A nanobody against Phaeodactylum tricornutum acyl carrier protein

The starting design was a 116-residue nanobody that sat against an acidic, largely helical face of acyl carrier protein from Phaeodactylum tricornutum. The structures and binding effects here, however plausible, were computed and never measured.

Target sequence: MKDNFTRLQSIVGKQLGIDPSKVKLESDFGRELGADSLDVVELVMAIEDEFEVNIEDQSASQIATVQDVLNYLERN

Starting nanobody: QLQLVESGGGLVQAGGSLRLSCTASGSASKMGWFRQGPGKEREFVAVIRLKRNKTYYVDSVKGRFTISRDNAKNTLYLQMNSLKSEDTAVYYCAASREILEPYDYWGKGTRVTVSS

Structure prediction before any mutation:
């Protein structure tokens, strides 16, 4: 049974073409992992699909790191 | 095979409006509009996740462009308002059958020219 962090590492790794084990809680999607604006949109879609949530634009704009996504999932 | 056909491009003055259409020959999980300006790389404009009817936009078009879908006609639209010269590009319709996959199906594009 995988926890949310492990599931998120897999999603981010696949979308950005990086080894999931290199994705850390503090990893910044744009500055550290190289995500462009489409990558961020695609990541949001994948997260919504995996965790069955809806991430509004306002919430998505406040997400910069893997930890930010986990915090969002905990509240919702 | 998913085939995509764009239409609605043309010449329009700055500040004007234009609506692009894309008719699809089959189903997709996500569809979107991308554009390539002269001498530039292709960029994302707007995408829609079809099952949830959820839309996503690049910041430069937010508030001016609206992506929408007519399910009965299997047609994707891009309503472009308050057009600017930097919106001049070939606009491509694109689709993927799977949310987690890249956009593998592309139309041939429709040209939009915004004149001053």
């Amino acid at each position: 049974m995988k926890d949310n962090f492990t599931r998120l590492q897999s999603i981010v790794g696949k979308q950005l073409g990086i080894d999931p084990s290199k994705v850390k809680l503090e990893s910044d999607f744009g500055r550290e992992l190289g995500a462009d604006s489409l990558d961020v949109v695609e990541l949001v879609m994948a997260i919504e699909d995996e965790f069955e949530v809806n991430i509004e634009d306002q919430s998505a704009s406040q997400i910069a790191t893997v930890q930010d996504v986990l915090n969002y999932l905990e509240r919702n | 095979q998913l085939q995509l056909v764009e239409s609605g491009g043309g010449l329009v003055q700055a500040g004007g409006s234009l609506r692009l259409s894309c008719t699809a020959s089959g189903s997709a999980s996500k569809m979107g509009w991308f554009r390539q300006g002269p001498g530039k790389e292709r960029e994302f404009v707007a995408v829609i996740r079809l099952k949830r009817n959820k839309t996503y936009y690049v910041d430069s078009v937010k508030g001016r462009f609206t992506i929408s879908r007519d399910n009965a006609k299997n047609t994707l639209y891009l309503q472009m308002n308050s057009l600017k010269s930097e919106d001049t590009a070939v606009y491509y319709c694109a689709a993927s059958r799977e949310i987690l996959e890249p956009y593998d199906y592309w139309g041939k594009g429709t040209r939009v020219t915004v004149s001053s």

Numbering is sequential along each chain, with no antibody scheme. The binder's F34, F44, V47 and Y56 covered a hydrophobic patch around target L38, V41 and M45, while its L100 rested on target A46. Around that patch, binder K30 and Y103 held target E42, and binder R49, R52 and K54 engaged the target between E48 and I55.

1. My guess from the prediction is that K30→R left binding unchanged. Arginine kept lysine's salt bridge to target E42 and added packing against target E42 and M45. Other packing appeared nearby, but binder R49 lost its salt bridge to target E48. The mutation was not kept.

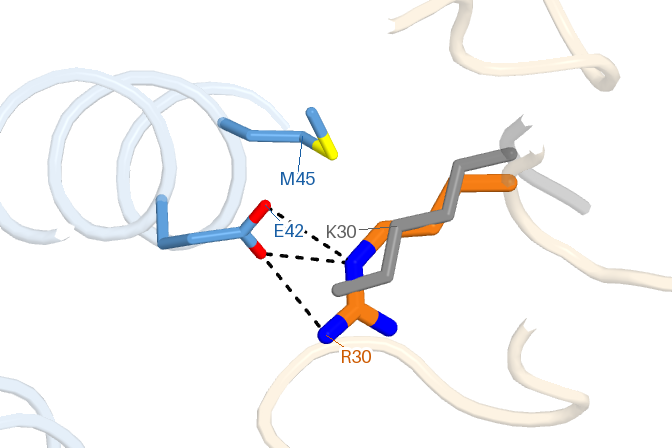
K30→R beside target E42 and M45, with the old side chain gray, the new one orange and target residues blue. Each close-up shows one of several predicted models, with close polar atoms joined by dashes; some don't hold up in repeat predictions, and the text doesn't count them.

2. K30→N vs. the best design so far: predicted weaker. Asparagine is short and neutral, so it could not reproduce the salt bridge to target E42. That may explain the drop, though the variant could not be placed reliably on the target.

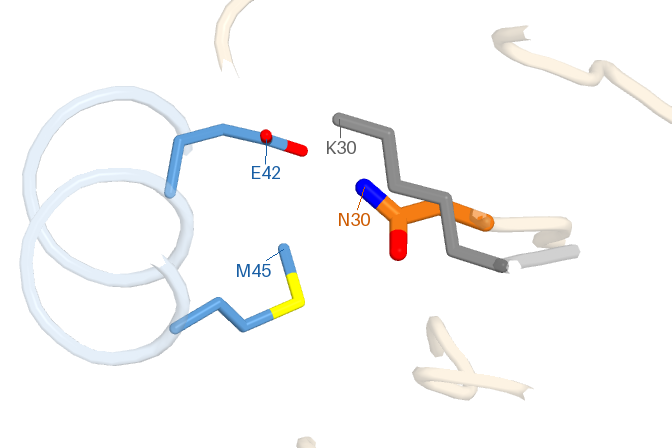
K30→N with target E42 and M45.

3. The K30→G variant was predicted to leave the nanobody less able to bind. Glycine removed the side chain that had paired with target E42. Again no trustworthy pose emerged, so blaming the missing charge is an inference.

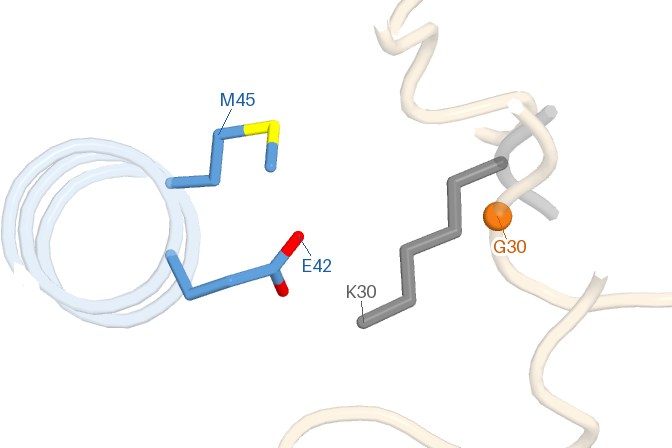
K30→G with target E42 and M45.

4. Our model estimated that K54→Y greatly diminished binding. The binder's lysine had formed a salt bridge with target E48 and hydrogen bonds to target N54 and the I55 backbone. Tyrosine's placement was uncertain, but a neutral ring probably could not serve all those partners.

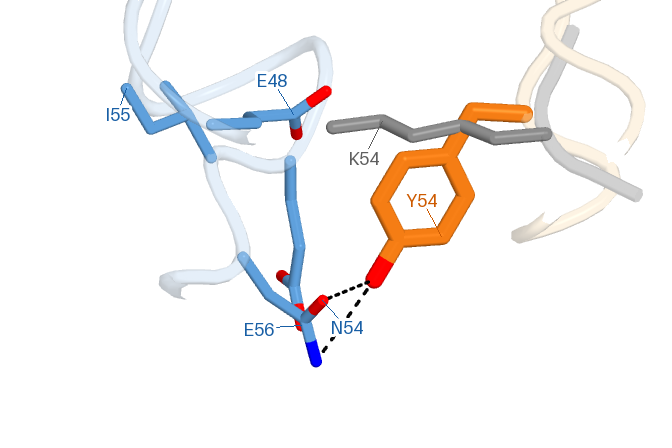
K54→Y with target E48, N54, I55 and E56.

5. The computed binding outlook for D104→G was likely neutral. Neither aspartate nor glycine made lasting contact with the target, so removing this negative charge apparently mattered little, even against an acidic surface. The starting design stayed in place.

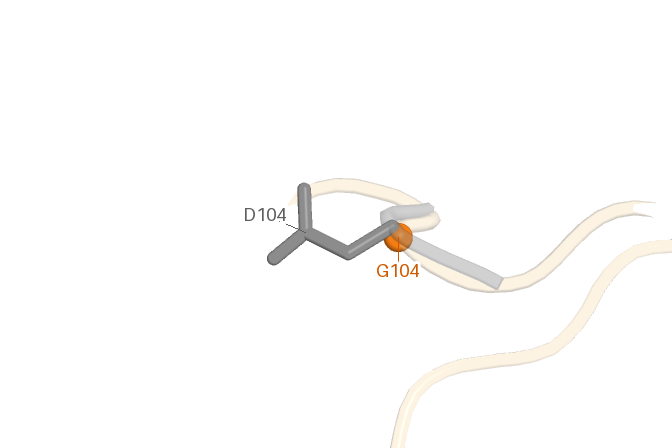
D104→G, with no target residue close enough to draw.

6. Going by the model, my guess is that I99→L strengthened binding. Isoleucine had only grazed target E42 and M45, whereas leucine settled against target D49. Leucine branches farther from the backbone, which may have suited the surface better. This became the best design so far.

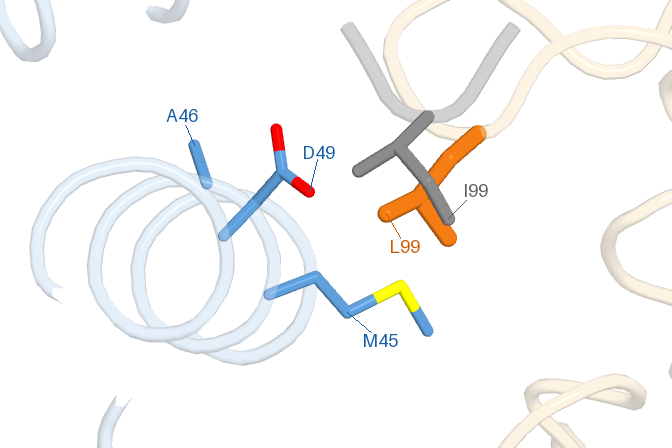
I99→L with target M45, A46 and D49.

7. T55→A vs. the best design so far: predicted equivalent. Although it lay between binder K54 and Y56, both interface residues, this position had no consistent target contact with either side chain. Threonine stayed.

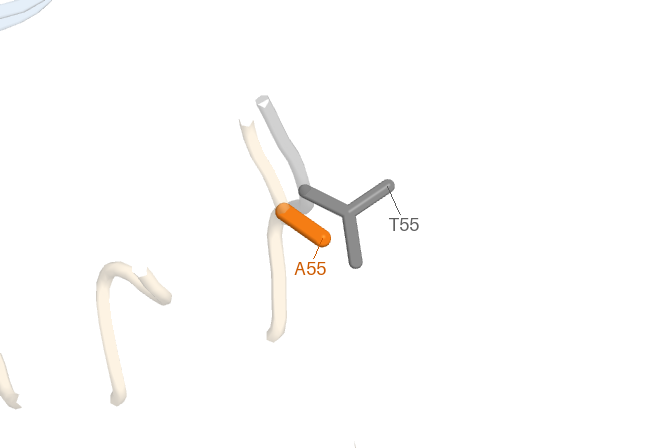
T55→A, with no target residue close enough to draw.

8. The Y103→H variant was expected to be less able to bind. Tyrosine had lain against target E42 and hydrogen-bonded to it, while histidine hardly reached it. The shorter side chain probably could not put a donor where the hydroxyl had been.

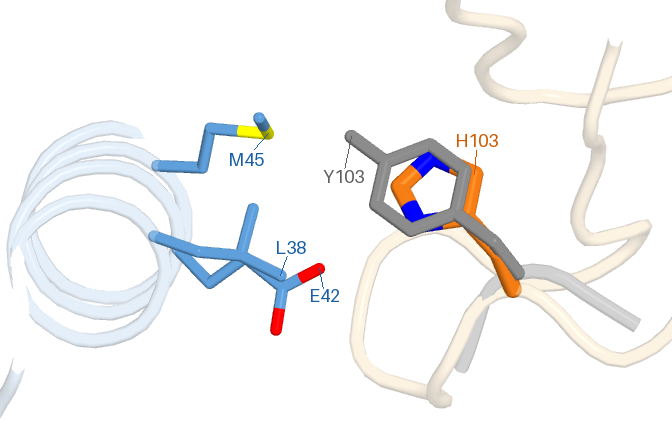
Y103→H with target L38, E42 and M45.

9. Our model estimated that K54→W sharply diminished binding. Tryptophan preserved the packing against target E48 and N54 but lost the E48 salt bridge and the hydrogen bonds to target N54 and the I55 backbone. New contact between binder Y56 and target V44 did not compensate. Together with step 4, this suggested that the site needed lysine's charged tip more than bulk.

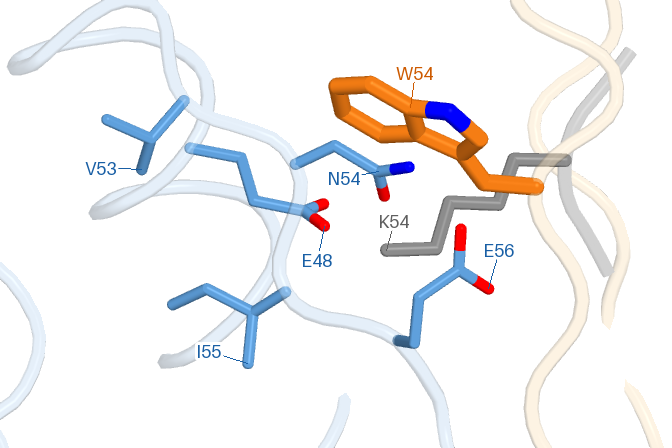
K54→W with target E48, V53, N54, I55 and E56.

10. The predicted binding outlook for R49→S was likely positive. Serine gave up arginine's salt bridges to target E48 and D49 and tucked against target M45. Meanwhile, binder K51 picked up a salt bridge to target D49 and binder K30 gained packing against target E42 and M45, though binder K54 stopped leaning on target N54. The smaller residue may have let its neighbors settle better. R49→S was carried forward with I99→L.

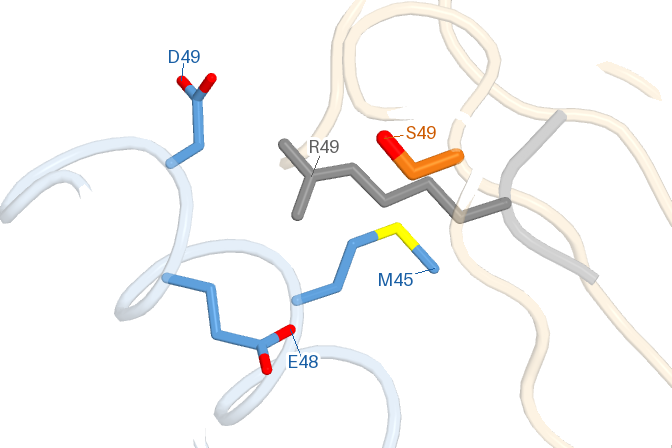
R49→S with target M45, E48 and D49.

11. My guess, based on the calculation, is that L100→Y weakened binding. Leucine had nestled among target I11, K14 and A46. Tyrosine touched only K14, and binder E101 lost its salt bridge to that same lysine. The larger, flat ring probably fitted the spot poorly.

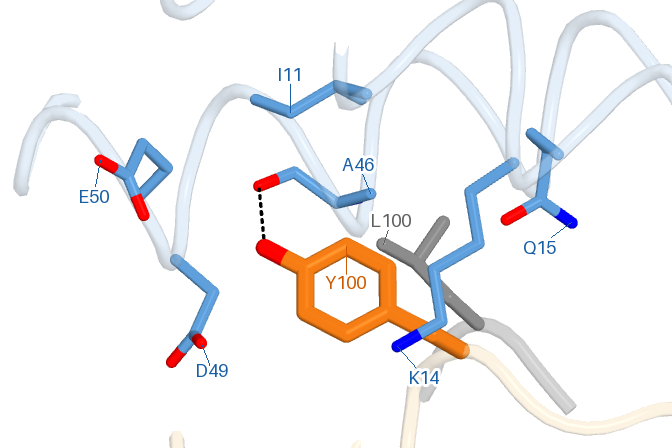
L100→Y with target I11, K14, Q15, A46, D49 and E50.

12. L100→N vs. the best design so far: modelled as weaker. Asparagine also kept contact with target K14 while losing target I11 and A46. It is near leucine in size but polar, so this and the previous step suggested that both shape and hydrophobicity mattered.

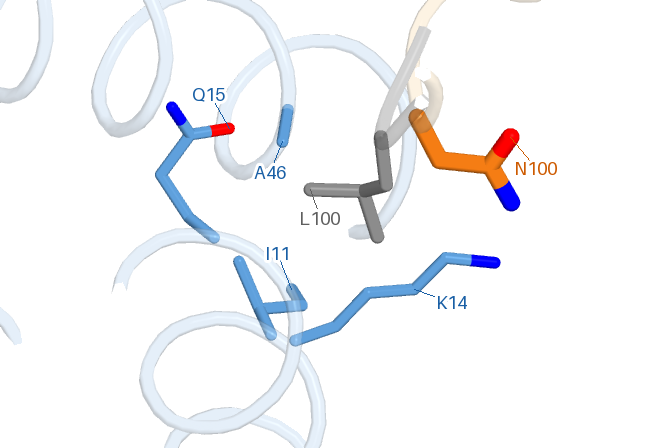
L100→N with target I11, K14, Q15 and A46.

13. The R52→K variant was predicted to be less able to bind. Lysine still lay against target E48 and hydrogen-bonded to the target V53 backbone, even adding a bond to the E48 backbone. However, the packing against target D49 and the hydrogen bond to target N54 disappeared, and binder L100 slipped off target I11. Arginine's broad guanidinium group seemingly supplied more than charge.

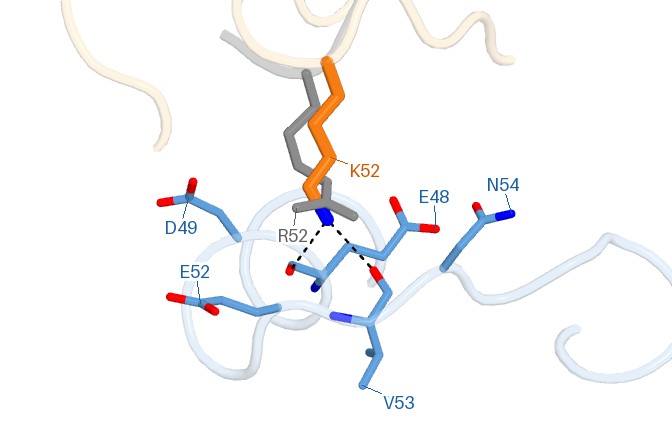
R52→K with target E48, D49, E52, V53 and N54.

14. Our model estimated that K30→R, now in the R49→S/I99→L background, diminished binding. Both side chains touched target E42 and M45 and formed the E42 salt bridge, so local contacts did not explain the drop. Elsewhere, binder L100 gained contact with target Q15, but binder R52 came away from target D49 and binder K62 lost its salt bridge to target D57. Those losses may be why a swap that looked neutral in step 1 now carried a cost.

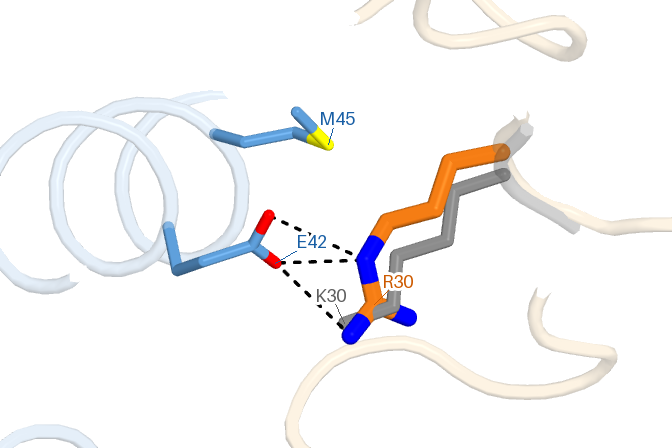
K30→R with target E42 and M45.

15. The computed binding outlook for Y103→K was strongly negative. Lysine might seem a natural partner for target E42, yet it found no stable contact to replace tyrosine's hydrogen bond and packing. Binder K30 also lost packing against target E42, binder F44 left target S37, and the salt bridge from binder E101 to target K14 broke. As with histidine, tyrosine's geometry appeared hard to replace.

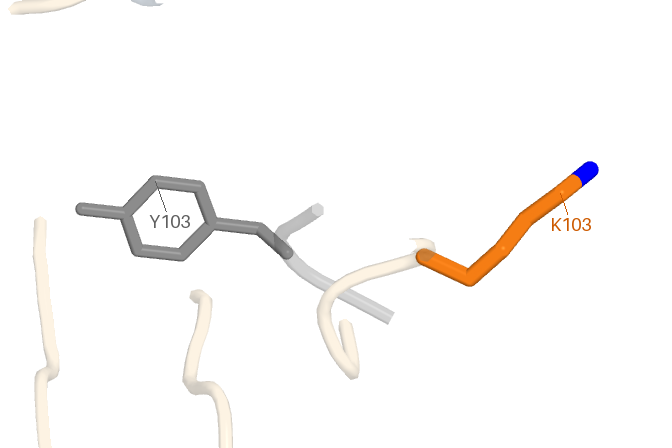
Y103→K, with the old binder laid onto the new pose and no target residue close enough to draw.

16. My guess from the modelling is that Y56→I greatly weakened binding. Tyrosine had covered target V41 and M45 while hydrogen-bonding to target E48. Isoleucine retained only the V41 contact, and binder K62 lost its salt bridge to target D57. Hydrophobicity without the ring's reach and hydroxyl was apparently not enough.

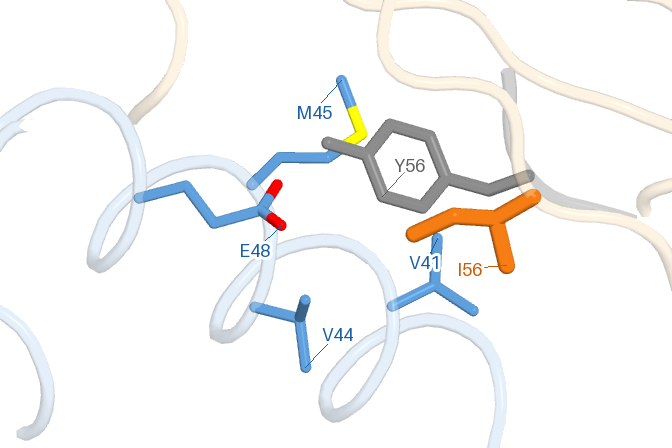
Y56→I with target V41, V44, M45 and E48.

The best design overall was R49→S/I99→L, from step 10. It was predicted to be far better than the start, with moderate confidence in its modelled interface.

Final nanobody: QLQLVESGGGLVQAGGSLRLSCTASGSASKMGWFRQGPGKEREFVAVISLKRNKTYYVDSVKGRFTISRDNAKNTLYLQMNSLKSEDTAVYYCAASRELLEPYDYWGKGTRVTVSS

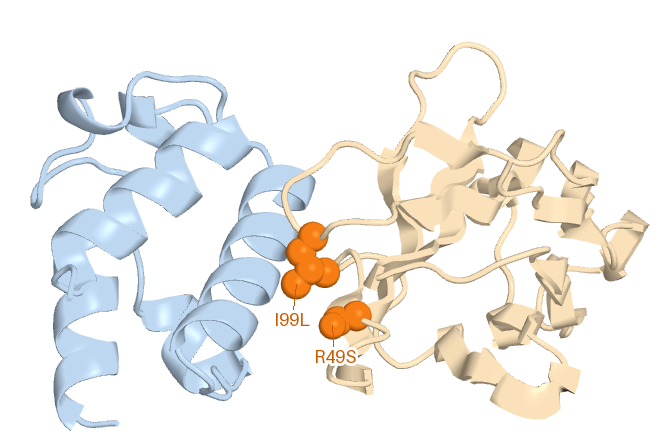
The whole final complex, with the target pale blue, the binder pale orange and the R49→S/I99→L side chains as orange spheres.

For this target, the predictions favor a hydrophobic center edged by well-placed charges and hydrogen-bond donors. Binder F34, F44 and V47 covered target L38, V41 and M45, though they were never varied. The favored binder residues around them are tyrosine at 56 to span that patch and target E48, tyrosine at 103 and lysine at 30 for target E42, and arginine at 52 and lysine at 54 for target E48 and the adjoining loop. Binder K51, K62 and E101 added outer salt bridges to target D49, D57 and K14, respectively.

The predictions also favor a small serine at binder position 49 over target M45, leucine at 99 against target M45 and D49, and leucine at 100 among target I11, K14 and A46. On the binder, they argue against aromatics at 54, short neutral residues at 30, polar or bulkier replacements at 100, and giving up either interface tyrosine. They also discourage treating lysine and arginine as interchangeable, or adding positive charge simply because the target is acidic.